Researcher: How can a small helical binder suit a site that mixes greasy and aromatic side chains with polar, positively charged loops? The target is the deazaflavin-dependent nitroreductase of Actinomycetes.

Its sequence is: MTTDSLKSRFLQLGRHRAVARAIRATVPLDKAVTRLSGGRVHLVPEALLPQITLTTVGRRSGVARAVPLLYVHDGEDFVVIASNFGQEKHPAWSYNLEANPDAEVLLGTRRIPVHAQRMSEADRKRLWPSITAMWPAYDDYIDWAGDRTIKLYRLTPR

The starting 64-residue minibinder is: SKEFLEALRFYFFLNTQYQQYKANMENAEEPLSEAEIAGDRRGAEYFERRLAEKIAELIRLAAQ

The predicted pose of the binder on its target:
Amino acid sequence: MTTDSLKSRFLQLGRHRAVARAIRATVPLDKAVTRLSGGRVHLVPEALLPQITLTTVGRRSGVARAVPLLYVHDGEDFVVIASNFGQEKHPAWSYNLEANPDAEVLLGTRRIPVHAQRMSEADRKRLWPSITAMWPAYDDYIDWAGDRTIKLYRLTPR
Amino acid sequence: SKEFLEALRFYFFLNTQYQQYKANMENAEEPLSEAEIAGDRRGAEYFERRLAEKIAELIRLAAQ
């Protein structure tokens, strides 16, 4: 084993730690502000904390299944995008919602029961500019798969 | 910085796609075909690679 091999391994570990530190620099400050404000203030707007956790009921098993999802708002509703980039089938959670539209959203610490409804093509076209403004990577999806395989679901608080 | 925050947002996008592909395999409600498994594995590998690239970008931006 050479000195260069040990050096290379050490540099890789340092890079992983540097990444963790970079990501953590944003998170610890936000947590400190949130704690001092009793949960009322975040330094990073929720638009920059970009995900909910959606819990759906497994369509065959009946088991609760949680997945992190990106979302946009439509009024008080959450809108989520069912896309498997490069594949024709849709994500497992979307099939679960088709079978049982009662679900739960976790937004930060808030647990919100929701009812899911598949959105029309007209709704998708209306919302797509705001989706791609928030999440520009979805523009690439249209180039790859065409637009008719993308489903949106409206999650209405209940 | 603005550039760092934009890269961080994209990191979260990539991670949610990665986690979705893993969940497709881990939480399947019926047996997956070989083609479905290969597709989900390719998706997970694609986004894992994209995550590695974005992590490197975040390191570079943090050093500025």
């Amino acid at each position: 084993m050479t000195t260069d091999s040990l050096k290379s391994r050490f540099l890789q570990l340092g890079r992983h730690r540097a990444v963790a530190r970079a990501i953590r620099a944003t998170v610890p400050l936000d947590k400190a502000v949130t704690r001092l404000s009793g949960g009322r203030v975040h330094l990073v707007p929720e638009a920059l904390l970009p995900q909910i956790t959606l819990t759906t009921v497994g369509r065959r098993s009946g088991v609760a299944r949680a997945v992190p999802l990106l979302y946009v708002h439509d009024g008080e509703d959450f809108v989520v995008i069912a896309s498997n980039f490069g594949q024709e089938k849709h994500p497992a959670w979307s099939y679960n919602l088709e079978a049982n539209p009662d679900a739960e959203v976790l937004l930060g610490t808030r647990r919100i029961p929701v009812h899911a409804q598949r959105m029309s093509e007209a709704d998708r076209k209306r919302l797509w500019p705001s989706i791609t403004a928030m999440w520009p990577a979805y523009d690439d999806y249209i180039d790859w798969a065409g637009d008719r395989t993308i489903k949106l679901y409206r999650l209405t608080p209940r | 910085s603005k550039e760092f925050l934009e890269a961080l947002r994209f990191y979260f996008f990539l991670n949610t796609q990665y986690q979705q592909y893993k969940a497709n395999m881990e939480n399947a409600e019926e047996p997956l075909s070989e083609a479905e498994i290969a597709g989900d594995r390719r998706g997970a590998e694609y986004f894992e690679r994209r995550l590695a690239e974005k992590i490197a970008e975040l390191i570079r931006l943090a050093a500025q």

Modeller: All structures and binding outcomes here are computed predictions, not assay measurements. Each round makes a replacement in the current lead, the best binder so far, and only a favored one carries forward.

Researcher: What does E30Q do? This loop glutamate forms salt bridges with target R59 and R60.

Modeller: Predicted affinity is about the same, so E30 stays. Glutamine still touches target R60, but the salt bridges disappear and the binder shifts. Those charge pairs may add little, as is common where water competes.

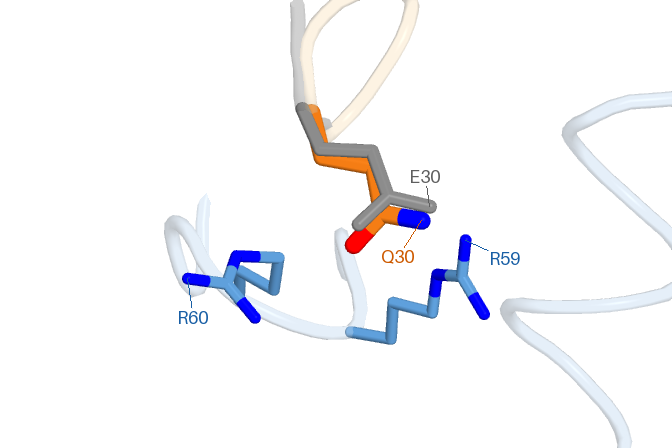
E30Q beside target R59 and R60, with the old side chain gray, the new one orange and target residues blue. Each close-up shows one of several predicted models, with close polar atoms joined by dashes; the text follows the consensus of the predictions, so the two can differ.

Researcher: And F13I, in the first helix, where the ring lies against target L70, A137 and Y138?

Modeller: Predicted affinity increases greatly, making this the current lead. Isoleucine meets target P50, L70 and W135. The binder repositions, bringing its F10 and L14 against target W135 and its T16 into a hydrogen bond with target Q51. The smaller, branched side chain probably lets the whole helix seat better.

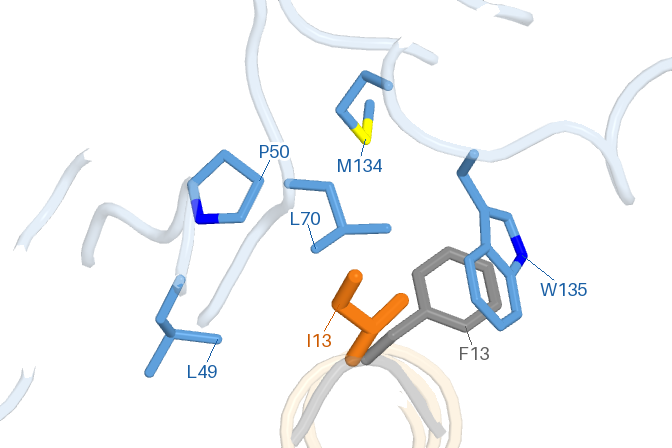
F13I near target P50, L70 and W135, with the old binder overlaid on the new pose.

Researcher: Next door, binder F12 touches target V44 and L49. What about F12L?

Modeller: The calculation has no real preference, so F12 remains. Leucine keeps the contact with target L49, which may be enough here.

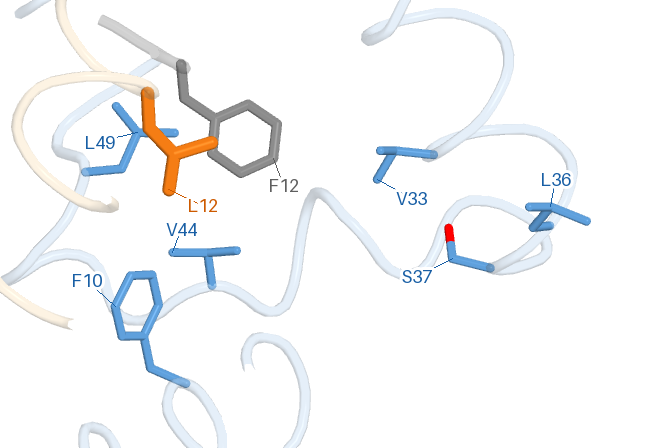
F12L with target residues including V44 and L49.

Researcher: E29D shortens a loop residue that hydrogen-bonds to target R60 and S61 and pairs with target R65. How does it fare?

Modeller: It is predicted to impair binding. Aspartate retains those interactions, though binder N27 loses contact with target R65, and binder Q17 with target Y141. Perhaps the shorter reach pulls the first helix out of position.

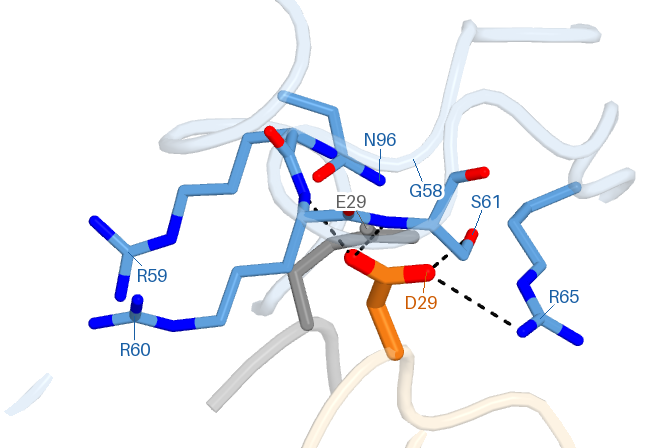
E29D amid target G58, R59, R60, S61 and R65.

Researcher: What of Q17M? This first-helix glutamine touches target L70 and hydrogen-bonds to target W135 and Y141.

Modeller: Computed binding hardly changes, and Q17 stays. Methionine rests against the same residues, so nonpolar contact may offset the lost hydrogen bonds.

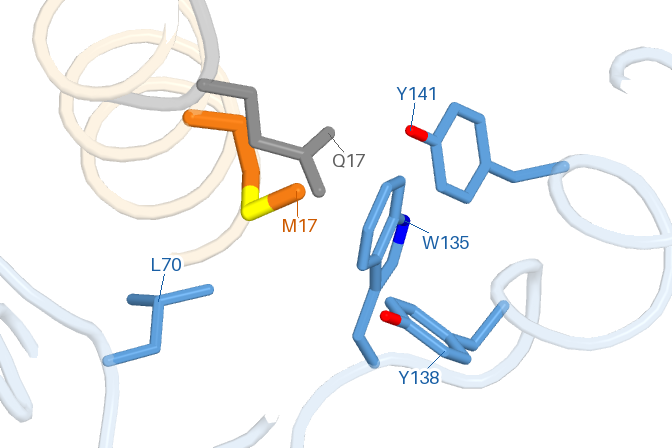
Q17M among target L70, W135, Y138 and Y141.

Researcher: In the second helix, binder F47 leans on target F85 and Y141. What happens with F47G?

Modeller: The calculation disfavors it. Glycine scarcely reaches target F85, and the binder moves. Lost aromatic contact is a likely cause, and glycine also tends to destabilize helices.

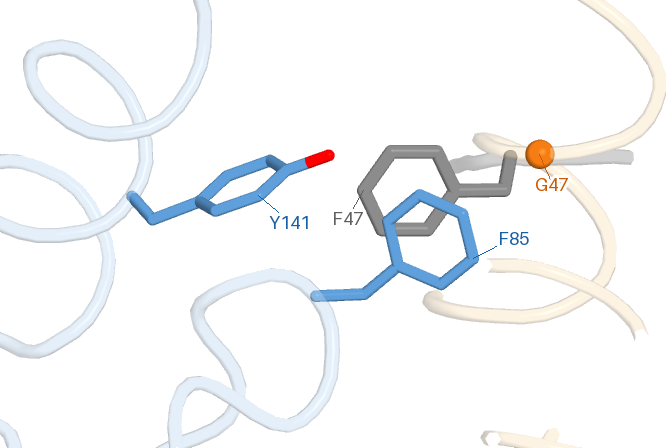
F47G beside target F85 and Y141.

Researcher: And A63W, near the binder's end, where alanine only grazes target R24?

Modeller: Predicted affinity holds level, so alanine remains. Tryptophan reaches target V19, but this peripheral contact apparently adds little.

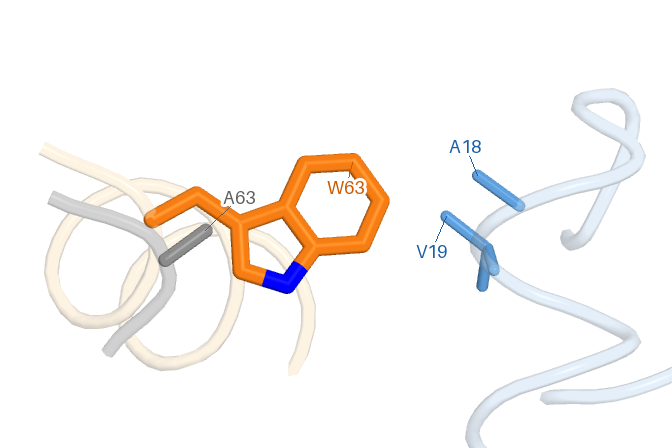
A63W near target A18 and V19, with the old binder overlaid on the new pose.

Researcher: Binder Y21, in the first helix, sits against target N84 and F85. What does Y21N do?

Modeller: It is predicted to improve binding and joins F13I in the current lead. Asparagine still touches target F85 and adds a hydrogen bond to target Q87, while binder Q20 also reaches that phenylalanine. A compact amide seems to suit this partly polar loop.

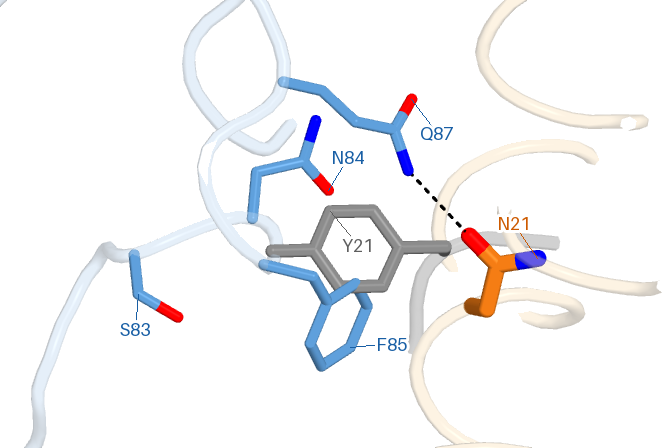
Y21N beside target S83, N84, F85 and Q87.

Researcher: How about Y11M, earlier in that helix, where tyrosine contacts target I23?

Modeller: Predicted affinity decreases. Methionine also touches target I23, so the local contacts don't explain it. Farther away, binder N21 loses its hydrogen bond to target Q87, which might contribute.

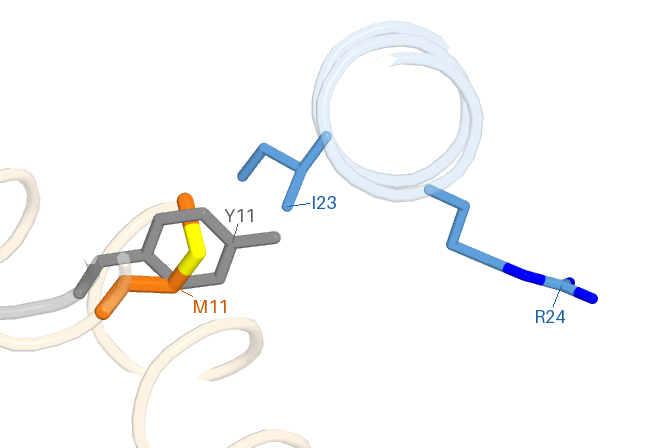
Y11M near target I23 and R24.

Researcher: Binder R9 lies against target L48 and hydrogen-bonds to the backbone of target M134. What follows from R9M?

Modeller: This is disfavored by the calculation. Methionine touches target L48 and L49 but cannot donate that hydrogen bond, and the added greasy contact apparently fails to compensate.

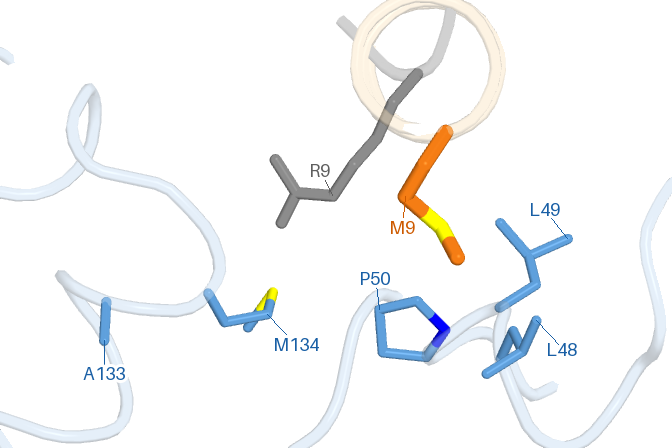
R9M with target residues including L48, L49 and M134.

Researcher: And N24F, where the first-helix asparagine hydrogen-bonds to target N84?

Modeller: The replacement is predicted to impair binding. The ring makes only glancing contact with target N84, and hydrogen bonds from binder N21 and D40 to target Q87 vanish. Its bulk probably disturbs this polar network.

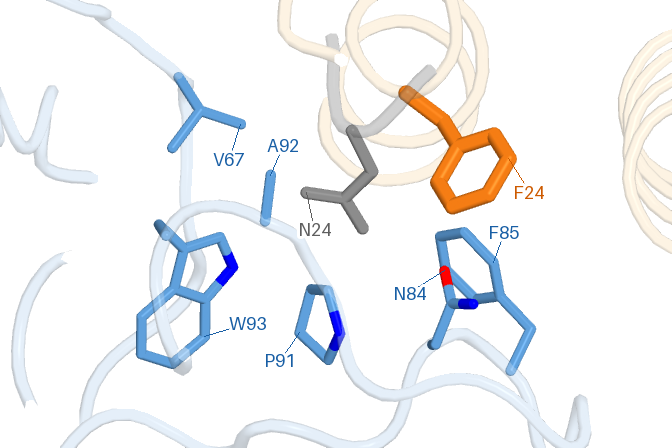
N24F near target N84, F85, P91 and W93.

Researcher: What about Q17F? The glutamine now sits among target L70, F85, W135 and Y141, hydrogen-bonding to the tryptophan and tyrosine.

Modeller: Predicted affinity decreases. Phenylalanine keeps those neighbors and adds target Y138, but loses the hydrogen bonds. Since methionine is tolerated without them in an earlier lead, the rigid ring's bulk is the likelier problem.

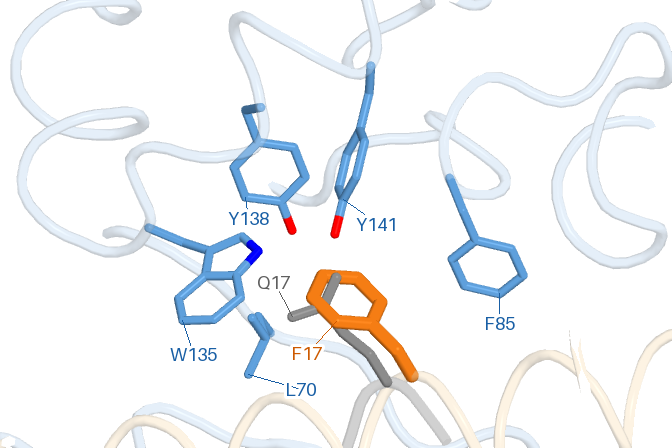
Q17F among target L70, F85, W135, Y138 and Y141.

Researcher: Binder E26, late in the first helix, just brushes target R65. Does E26D matter?

Modeller: The prediction is essentially unchanged, so E26 stays. Aspartate is similarly marginal to target R65, suggesting that neither acid contributes much.

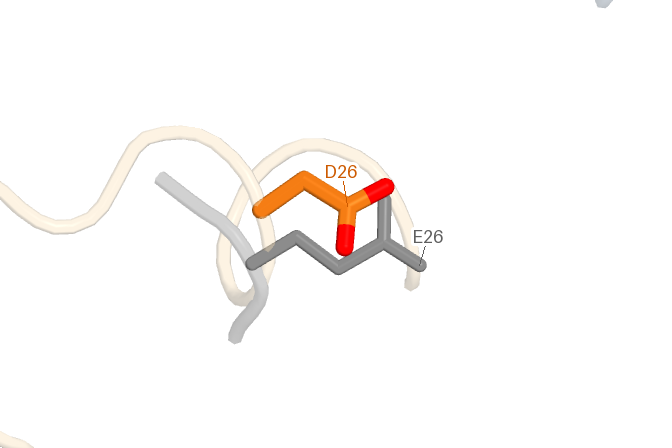
E26D, with no target residue close enough to draw.

Researcher: In the second helix, binder D40 forms a salt bridge with target K89, and its backbone hydrogen-bonds to target Q87. What does D40Y do?

Modeller: The calculation favors it, and it enters the current lead. Tyrosine gives up those interactions, but lies along target N84 and Q87 and hydrogen-bonds to the former. Binder Q17 also gains a hydrogen bond to target Y138. A broad ring with a polar tip plausibly covers this loop better.

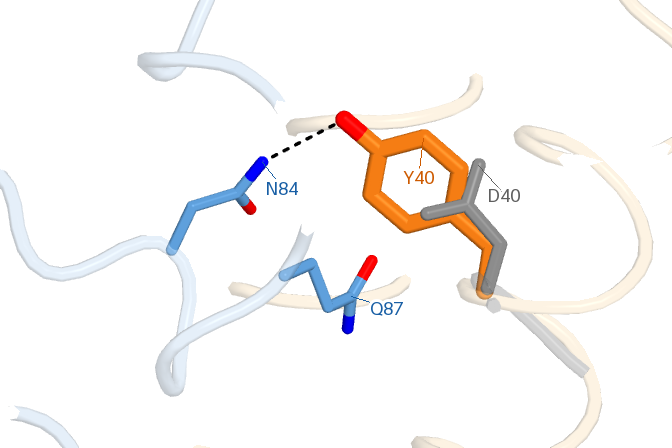
D40Y beside target N84 and Q87, with the old binder overlaid on the new pose.

Researcher: With that tyrosine against target N84 and Q87, how does Y40E compare?

Modeller: It is predicted to impair binding, so Y40 stays. Glutamate hardly engages either residue. Both acids trail tyrosine, suggesting that surface fit matters more here than negative charge.

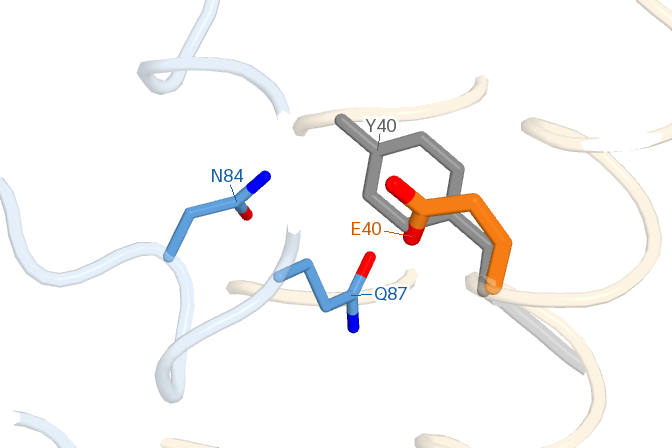
Y40E beside target N84 and Q87.

Researcher: And K54Q, at a second-helix position with no persistent target contact?

Modeller: Modelled affinity is much the same, and K54 remains. Glutamine finds no lasting partner either, which probably explains it.

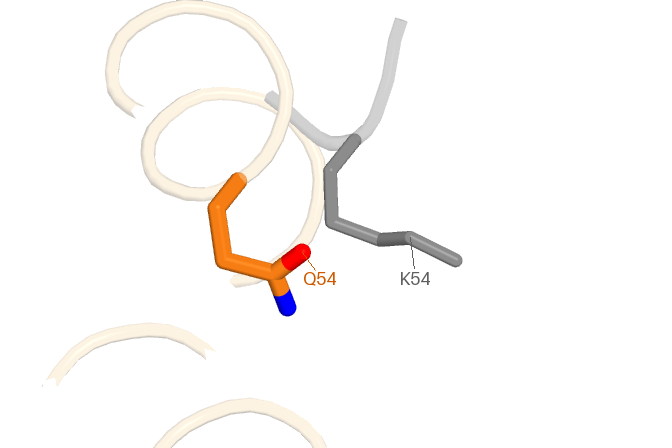
K54Q, with no target residue near enough to show.

Researcher: Which design ranks highest overall?

Modeller: F13I/Y21N/D40Y, whose interface is confidently modelled and whose predicted affinity increases greatly over the start.

Its sequence is: SKEFLEALRFYFILNTQYQQNKANMENAEEPLSEAEIAGYRRGAEYFERRLAEKIAELIRLAAQ

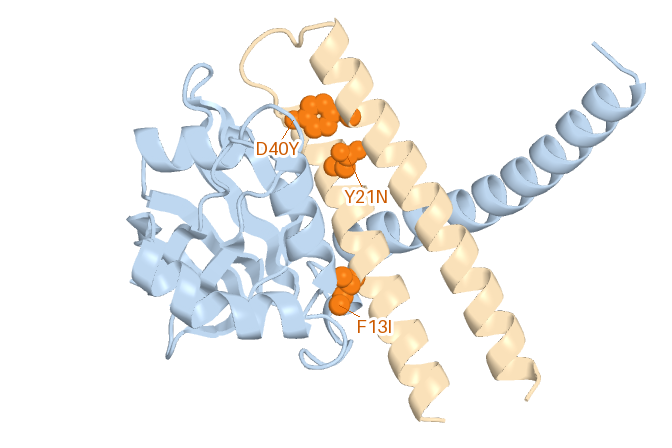
The whole final complex, with the target pale blue, the binder pale orange and the F13I/Y21N/D40Y side chains as orange spheres.

Researcher: So what does this target want from a binder?

Modeller: The predictions favor a compact hydrophobic residue at binder position 13, against target L70 and W135, with binder F10 and L14 alongside. Around target N84, F85 and Q87, they favor small amides at binder positions 21 and 24, tyrosine at 40 and phenylalanine at 47. Elsewhere on the binder, they prefer arginine at 9 to reach the target backbone, tyrosine at 11, flexible glutamine or methionine at 17, and glutamate at 29 for the target's arginine-rich loop.

They disfavor phenylalanine at binder positions 13, 17 and 24, methionine at 9 and 11, acids at 40, a shorter acid at 29 and glycine at 47. The replacements at 12, 26, 30, 54 and 63 make little predicted difference.